Researcher: The target is the protein ActB: MSLYINEMHILDMRFAAHVSVAEFEQWLARIQHYFEHQRNFVLIMQTDENTEFPEEYRAIQGKWYKQYKQDFYQYCLGFARIAQDDEDRIRLDTPALHKAWHVPYFVSVDKTEAMQWAMQRYL

The starting minibinder is: MSTVARLIERLESALAEVRSLEEFFRFYDDARALAAELKDEIVEESGLSPRRVEKLLKQVLEDLAWIYAKSYPDKEEARVFEYAIRKAKR

In silico complex, binder last:
């Protein structure tokens, strides 16, 4: 065989404005698709300042994470957060959060830097 | 070091000493009070609007609850989030 094909899957997700329960669950379901197909991915996540999540979103996320954390550890090659400003970067870029995800974790205010970091997970 | 960074460092250090759900509830109440005390200083220092700082501080507290909840059995995780939601409504 003289042909080699490598696919790089990057989920570039952005929450903005009023997020419904259905949209939040769709976000989680899209990640599960990679678990179901046993496929690696890198996650990039950005939450705009004007975003309002449904009240129960933390409970939904917590139940989901409890169920799927081992799959997340196995298939997520990296998790990048795009911060809104320096104060948001300070919040996101703490030792505790670096440990909490159990995957490579990166925080930047610069989307280009986050994209470059994400591609490096495959190299 | 910015006031937000000092607040987070202090709260993460205190969280590391929490050994039970009862201690977490006391920690969480203290963290909310400290964040409220520092809000005006953070607004002045950062140049962000008061509403933006309120949201940022709420997010800090939510992150701490998440970090704690990941280390406990299922029943305790649910109670952590129920407590945080109840306090956010006050």
């Amino acid at each position: 065989m003289s042909l080699y094909i490598n696919e790089m899957h990057i989920l570039d997700m952005r929450f903005a404005a009023h997020v419904s329960v259905a949209e939040f669950e769709q976000w989680l379901a899209r990640i599960q698709h990679y678990f179901e197909h046993q496929r690696n991915f890198v996650l990039i996540m950005q939450t705009d300042e004007n975003t309002e999540f449904p009240e129960e979103y933390r409970a939904i996320q917590g139940k989901w994470y409890k169920q799927y954390k081992q799959d997340f550890y196995q298939y997520c090659l990296g998790f990048a957060r795009i911060a809104q400003d320096d104060e948001d970067r300070i919040r996101l870029d703490t030792p505790a959060l670096h440990k909490a995800w159990h995957v490579p974790y990166f925080v930047s205010v610069d989307k280009t830097e986050a994209m470059q970091w994400a591609m490096q997970r495959y190299l | 070091m910015s006031t937000v960074a000092r607040l987070i460092e202090r709260l993460e250090s205190a969280l590391a000493e929490v050994r039970s759900l009862e201690e977490f509830f006391r920690f969480y109440d203290d963290a909310r009070a400290l964040a409220a005390e520092l809000k005006d200083e953070i607004v002045e220092e950062s140049g962000l609007s008061p509403r933006r700082v309120e949201k940022l501080l709420k997010q800090v507290l939510e992150d701490l609850a998440w970090i704690y909840a990941k280390s406990y059995p299922d029943k305790e995780e649910a109670r952590v989030f129920e407590y945080a939601i109840r306090k956010a409504k006050r």

Modeller: All structures and binding effects discussed here are computed predictions, not measurements.

Researcher: With the starting design as the reference, what does I85P do?

Modeller: It ranks far lower. The binder's Ile85, in helix 4, rests against the target's Glu55, and with proline there the model finds no reliable binding arrangement. Proline lacks the backbone hydrogen a helix needs, so it probably disturbs the helix itself.

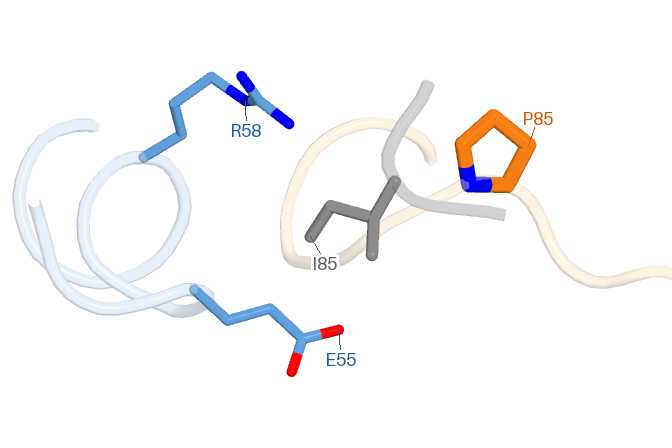
I85P overlaid on the reference pose near target Glu55 and Arg58, with the old side chain gray, the new one orange and target residues blue. Here and below, any dashes link polar atoms that lie close in one sampled model; the discussion ignores those that don't recur across predictions.

Researcher: What about K55R/K89R?

Modeller: The pair is predicted to be neutral, so the reference stays. In helix 3, Lys55 hydrogen-bonds to the backbone of target Glu49 and Thr51 and forms a salt bridge with Glu52; arginine bonds to Asn50 instead. In helix 4, Arg89 keeps the bridge to target Glu55 and adds packing. Gains and losses may cancel.

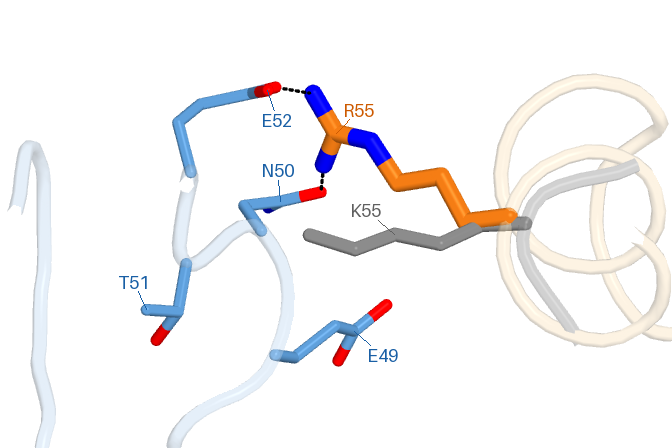
K55R beside target Glu49, Asn50, Thr51 and Glu52.

Researcher: And L56P?

Modeller: By the model, this variant is far less likely to bind. Leu56 lies against target Glu87 and Arg91, whereas the proline variant cannot be placed with confidence. A likely cause is distortion of helix 3, which carries much of the interface.

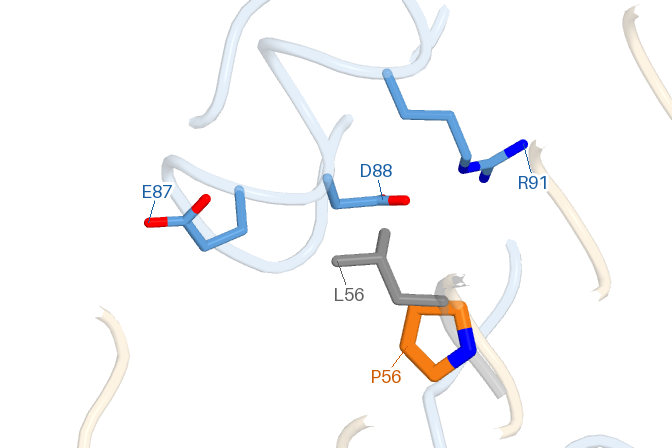
L56P overlaid on the reference pose, with target Glu87, Asp88 and Arg91.

Researcher: How does Q59E fare?

Modeller: It is predicted to be strongly deleterious. Gln59, in helix 3, leans on target Arg91. Glutamate might seem a natural partner for arginine, yet no dependable complex emerges. Repulsion from the target's nearby Asp88 is possible, but the contacts do not settle it.

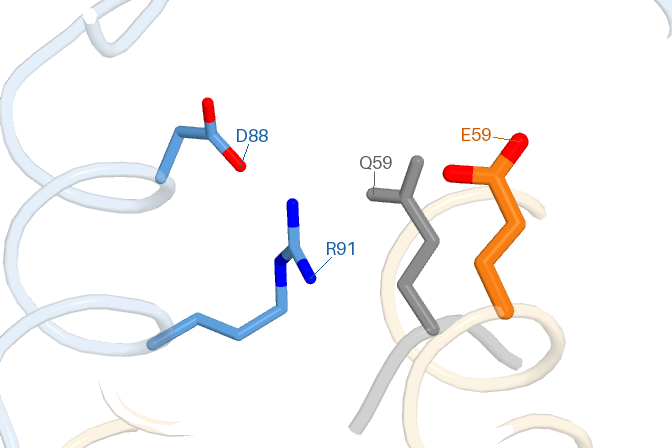
Q59E overlaid on the reference pose, with target Asp88 and Arg91.

Researcher: What happens with L56N/Q59E?

Modeller: It ranks lower than the reference, though less severely than Q59E alone. Asn56 hydrogen-bonds to target Arg91 but loses leucine's contact with Glu87. Glu59 bonds to target Tyr57 and pairs with Arg58, while the binder's Glu62 loses its bond to Tyr57 and its Lys55 loses the bridge to Glu52. Asparagine may help accommodate the glutamate, but the new polar contacts appear to displace existing ones.

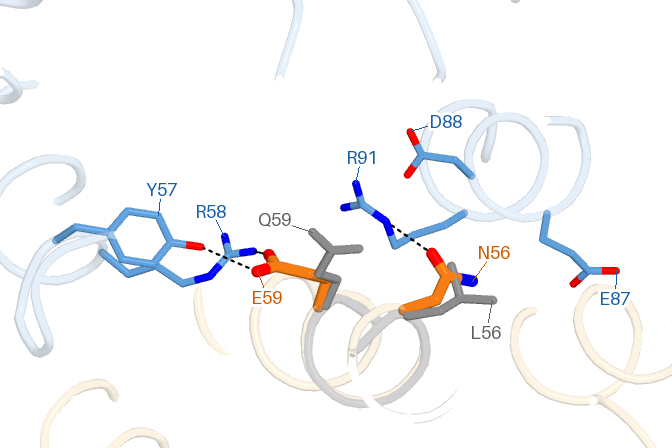
L56N/Q59E among target Tyr57, Arg58, Glu87, Asp88 and Arg91.

Researcher: What does I67F do?

Modeller: The model makes it less likely to bind. Ile67, in helix 3, touches target Ala96 and Leu97; phenylalanine keeps only Leu97. The binder's Glu12 and Lys70 also lose packing, suggesting that the ring fits this hydrophobic patch poorly.

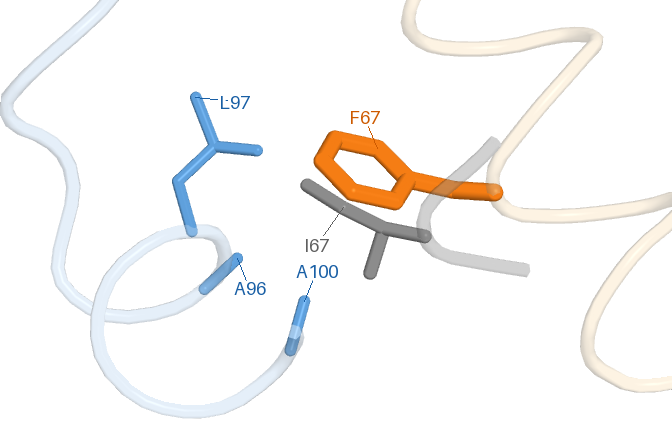
I67F beside target Ala96, Leu97 and Ala100.

Researcher: And E12L/K89S?

Modeller: That variant ranks far lower. Glu12, in helix 1, hydrogen-bonds to target Thr94, and Lys89 pairs with target Glu55. Neither replacement can reproduce the original interaction, and the binder's placement becomes uncertain. Either loss could be responsible.

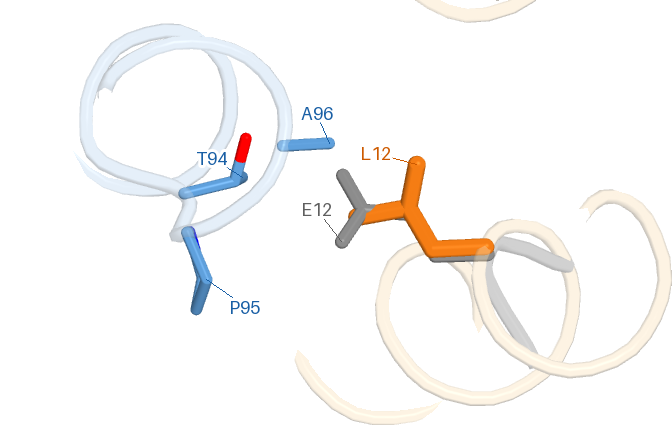
E12L overlaid on the reference pose, with target Thr94, Pro95 and Ala96.

Researcher: How about K70I?

Modeller: It is predicted to be beneficial and becomes the reference. Lys70, in helix 3, lies against target Tyr65 and Ala100 and bonds to the latter's backbone. Isoleucine gives up that bond but keeps both packing partners, while the binder's Glu12 gains a bond to the backbone of target Ala96. This largely nonpolar spot probably suits a compact hydrophobic side chain better than a charge.

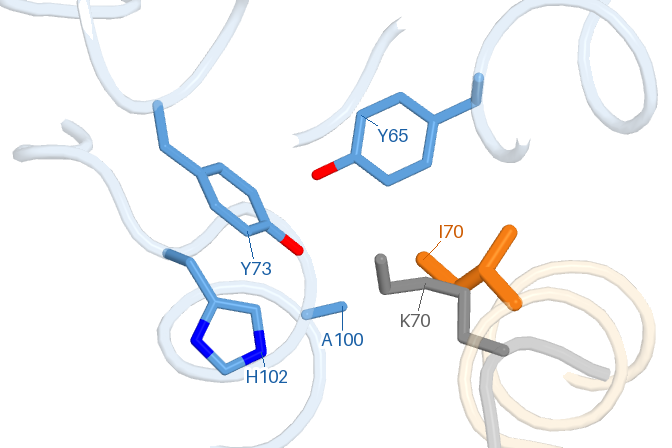
K70I with target Tyr65, Tyr73, Ala100 and His102.

Researcher: What comes of D63F/I67V?

Modeller: Binding is far less likely, by the model. In the reference's helix 3, Asp63 forms salt bridges with target Arg58 and Arg91, and Ile67 meets target Ala96 and Leu97. The variant has no convincing docked arrangement. Removing the charge between two arginines is a plausible cause, but the shorter valine may contribute.

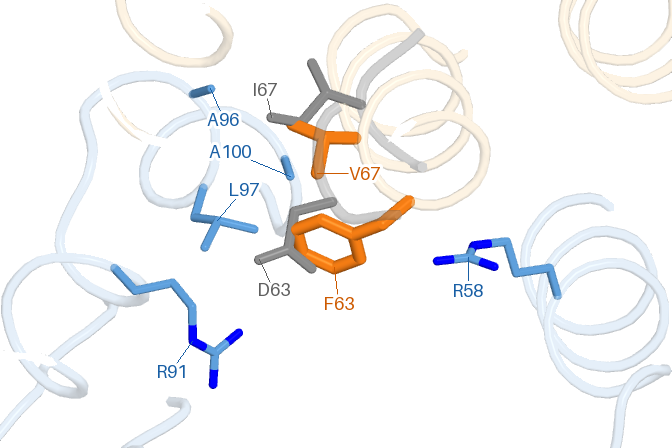
D63F/I67V with target Arg58, Arg91, Ala96, Leu97 and Ala100.

Researcher: And V4L/K89R?

Modeller: This ranks higher, and both replacements enter the reference. In helix 1, Val4 touches target Ile90; the longer leucine also reaches Glu87. Arg89 again adds packing to its bridge with target Glu55. K89R was part of a neutral pair earlier, which hints at Leu4, but neither replacement is isolated.

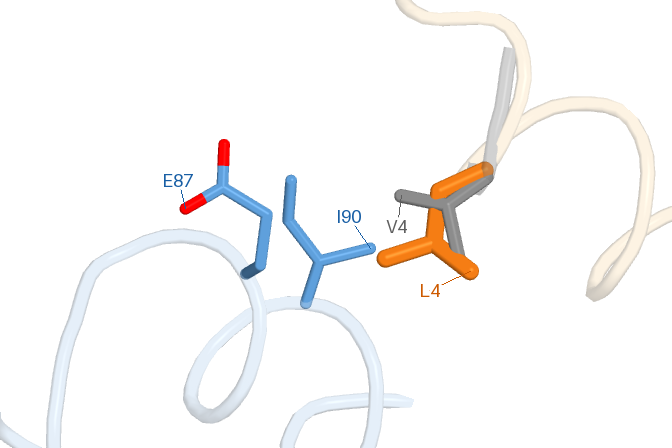
V4L beside target Glu87 and Ile90.

Researcher: What does W66F/I70F do?

Modeller: The prediction is deleterious. Trp66, in helix 3, spans target Arg58, Gln61, Gly62, Tyr65 and Trp101, and the smaller phenylalanine loses Gly62 and Tyr65. Phe70 keeps isoleucine's partners. Reduced coverage at position 66 may explain the result, though a cost at 70 cannot be excluded.

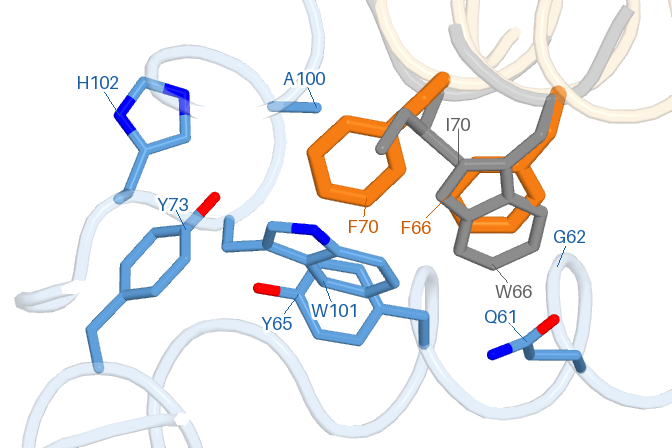
W66F/I70F with target residues including Gln61, Gly62, Tyr65, Ala100 and Trp101.

Researcher: How does L4V/L48I compare?

Modeller: It ranks lower. Back at valine, binder position 4 loses target Glu87 and only grazes Ile90. In the binder's loop, Ile48 touches Glu87 as leucine does. That supports a need for reach at position 4, although isoleucine's different branching could also matter.

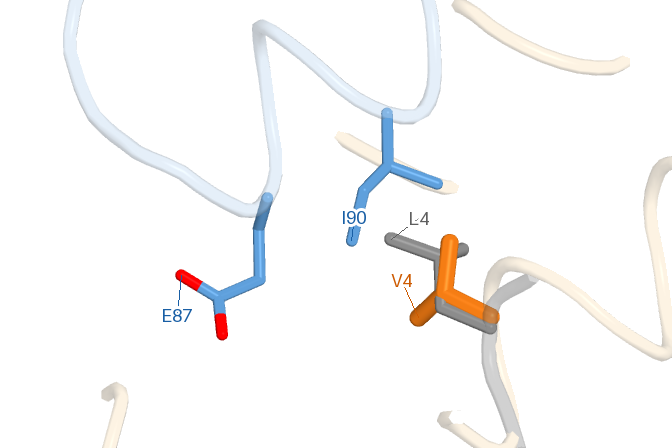
L4V beside target Glu87 and Ile90.

Researcher: What about Y72V/F81Y?

Modeller: By the model it is more likely to bind, and it becomes the reference. The loop residue Tyr72 has no consistent target contact, whereas Val72 hydrogen-bonds through its backbone to target Lys66. In helix 4, Tyr81 sits against target Arg58 and Ala59, as phenylalanine does. The binder's Ile70, Asp74 and Glu77 all gain contacts with Lys66, though Ile70 leaves Ala100. The loop may settle better around that lysine, but the credit cannot be divided between the replacements.

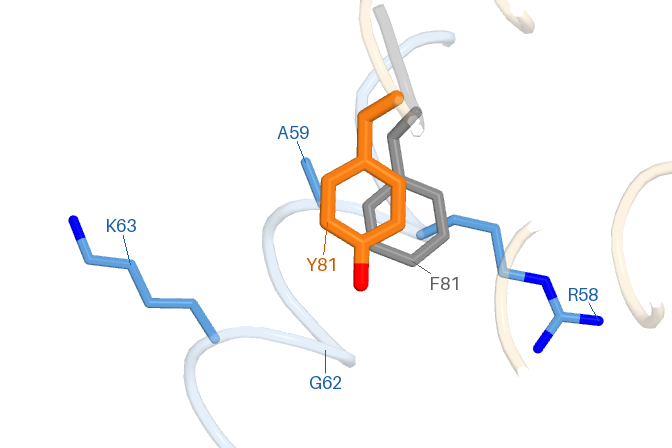
F81Y with target Arg58, Ala59, Gly62 and Lys63.

Researcher: And L48R?

Modeller: Its rank is essentially unchanged, so the reference keeps Leu48. Arginine retains the contact with target Glu87 and adds salt bridges to it and Asp85. The cost of taking these charges out of water may offset their attraction.

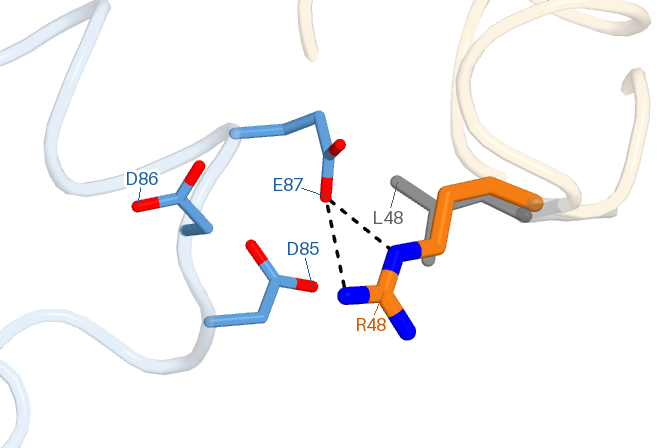
L48R beside target Asp85, Asp86 and Glu87.

Researcher: What does S46A/E77I do?

Modeller: It is predicted to be deleterious. In helix 2, Ala46 touches target Glu87 just as serine does. In helix 4, Glu77 bonds to the backbone of target Lys63 and pairs with Lys66, while isoleucine merely rests against Gly62 and Lys66. Losing those polar interactions is the more visible explanation, though S46A may share the cost.

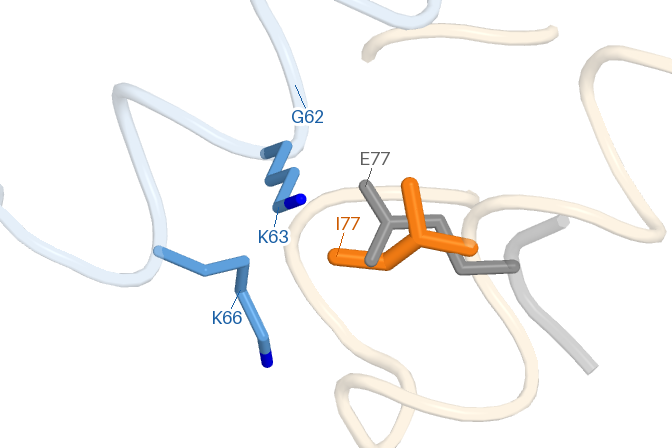
E77I with target Gly62, Lys63 and Lys66.

Researcher: How about W66F/E77W?

Modeller: The variant ranks lower. Of Trp66's target partners, Phe66 keeps only Trp101. Trp77 covers target Gly62 and Tyr65 but gives up glutamate's links to Lys63 and Lys66. A large ring at 77 apparently cannot make up for the combined losses.

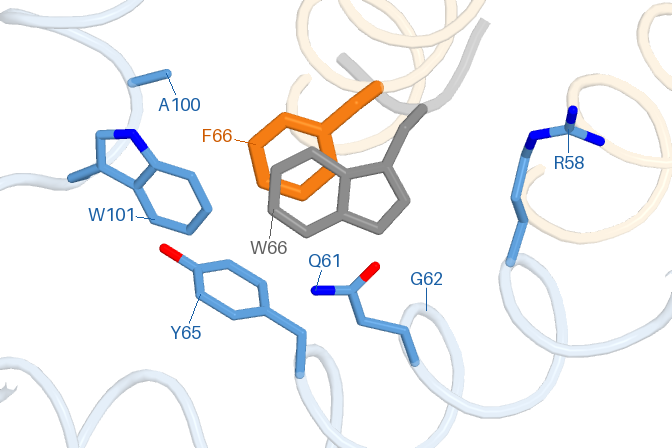
W66F with target Arg58, Gln61, Gly62, Tyr65, Ala100 and Trp101.

Researcher: Which design ranks highest overall?

Modeller: The one carrying V4L/K70I/Y72V/F81Y/K89R, which ranks far higher than the start and has a confidently predicted interface. Its sequence is: MSTLARLIERLESALAEVRSLEEFFRFYDDARALAAELKDEIVEESGLSPRRVEKLLKQVLEDLAWIYAISVPDKEEARVYEYAIRKARR

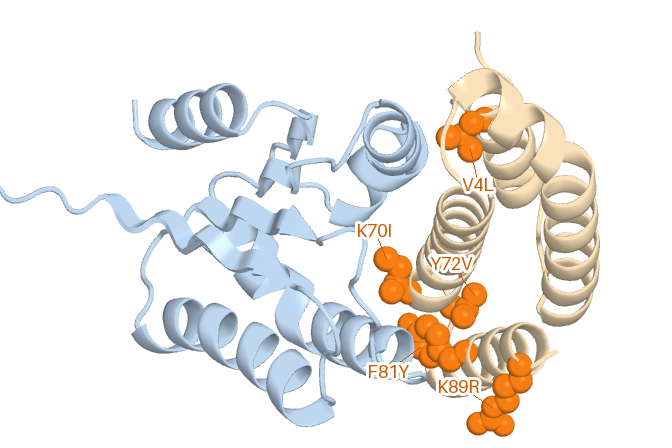
The whole final complex, with the target pale blue, the binder pale orange and side chains that differ from the start as orange spheres.

Researcher: What does this target want from a binder?

Modeller: The predictions favor an intact helix 3 at the center: Leu56 and an uncharged Gln59 against target Arg91, an acidic Asp63 between target Arg58 and Arg91, and the broad ring of Trp66. At binder positions 67 and 70, they favor aliphatic side chains such as isoleucine.

Around that core, the evidence comes mostly from paired replacements. It favors a leucine's reach at position 4, a hydrogen-bonding Glu12 facing target Thr94, and a positive charge at 89 for target Glu55. Val72 and Tyr81 are favored together, with the binder's acidic Asp74 and Glu77 engaging target Lys66.

The predictions argue against proline in the contacting helices, phenylalanine at binder positions 66 or 67, and hydrophobic replacements for the acids at 12, 63 and 77. Extra salt bridges, as at position 48, need not bring any predicted gain.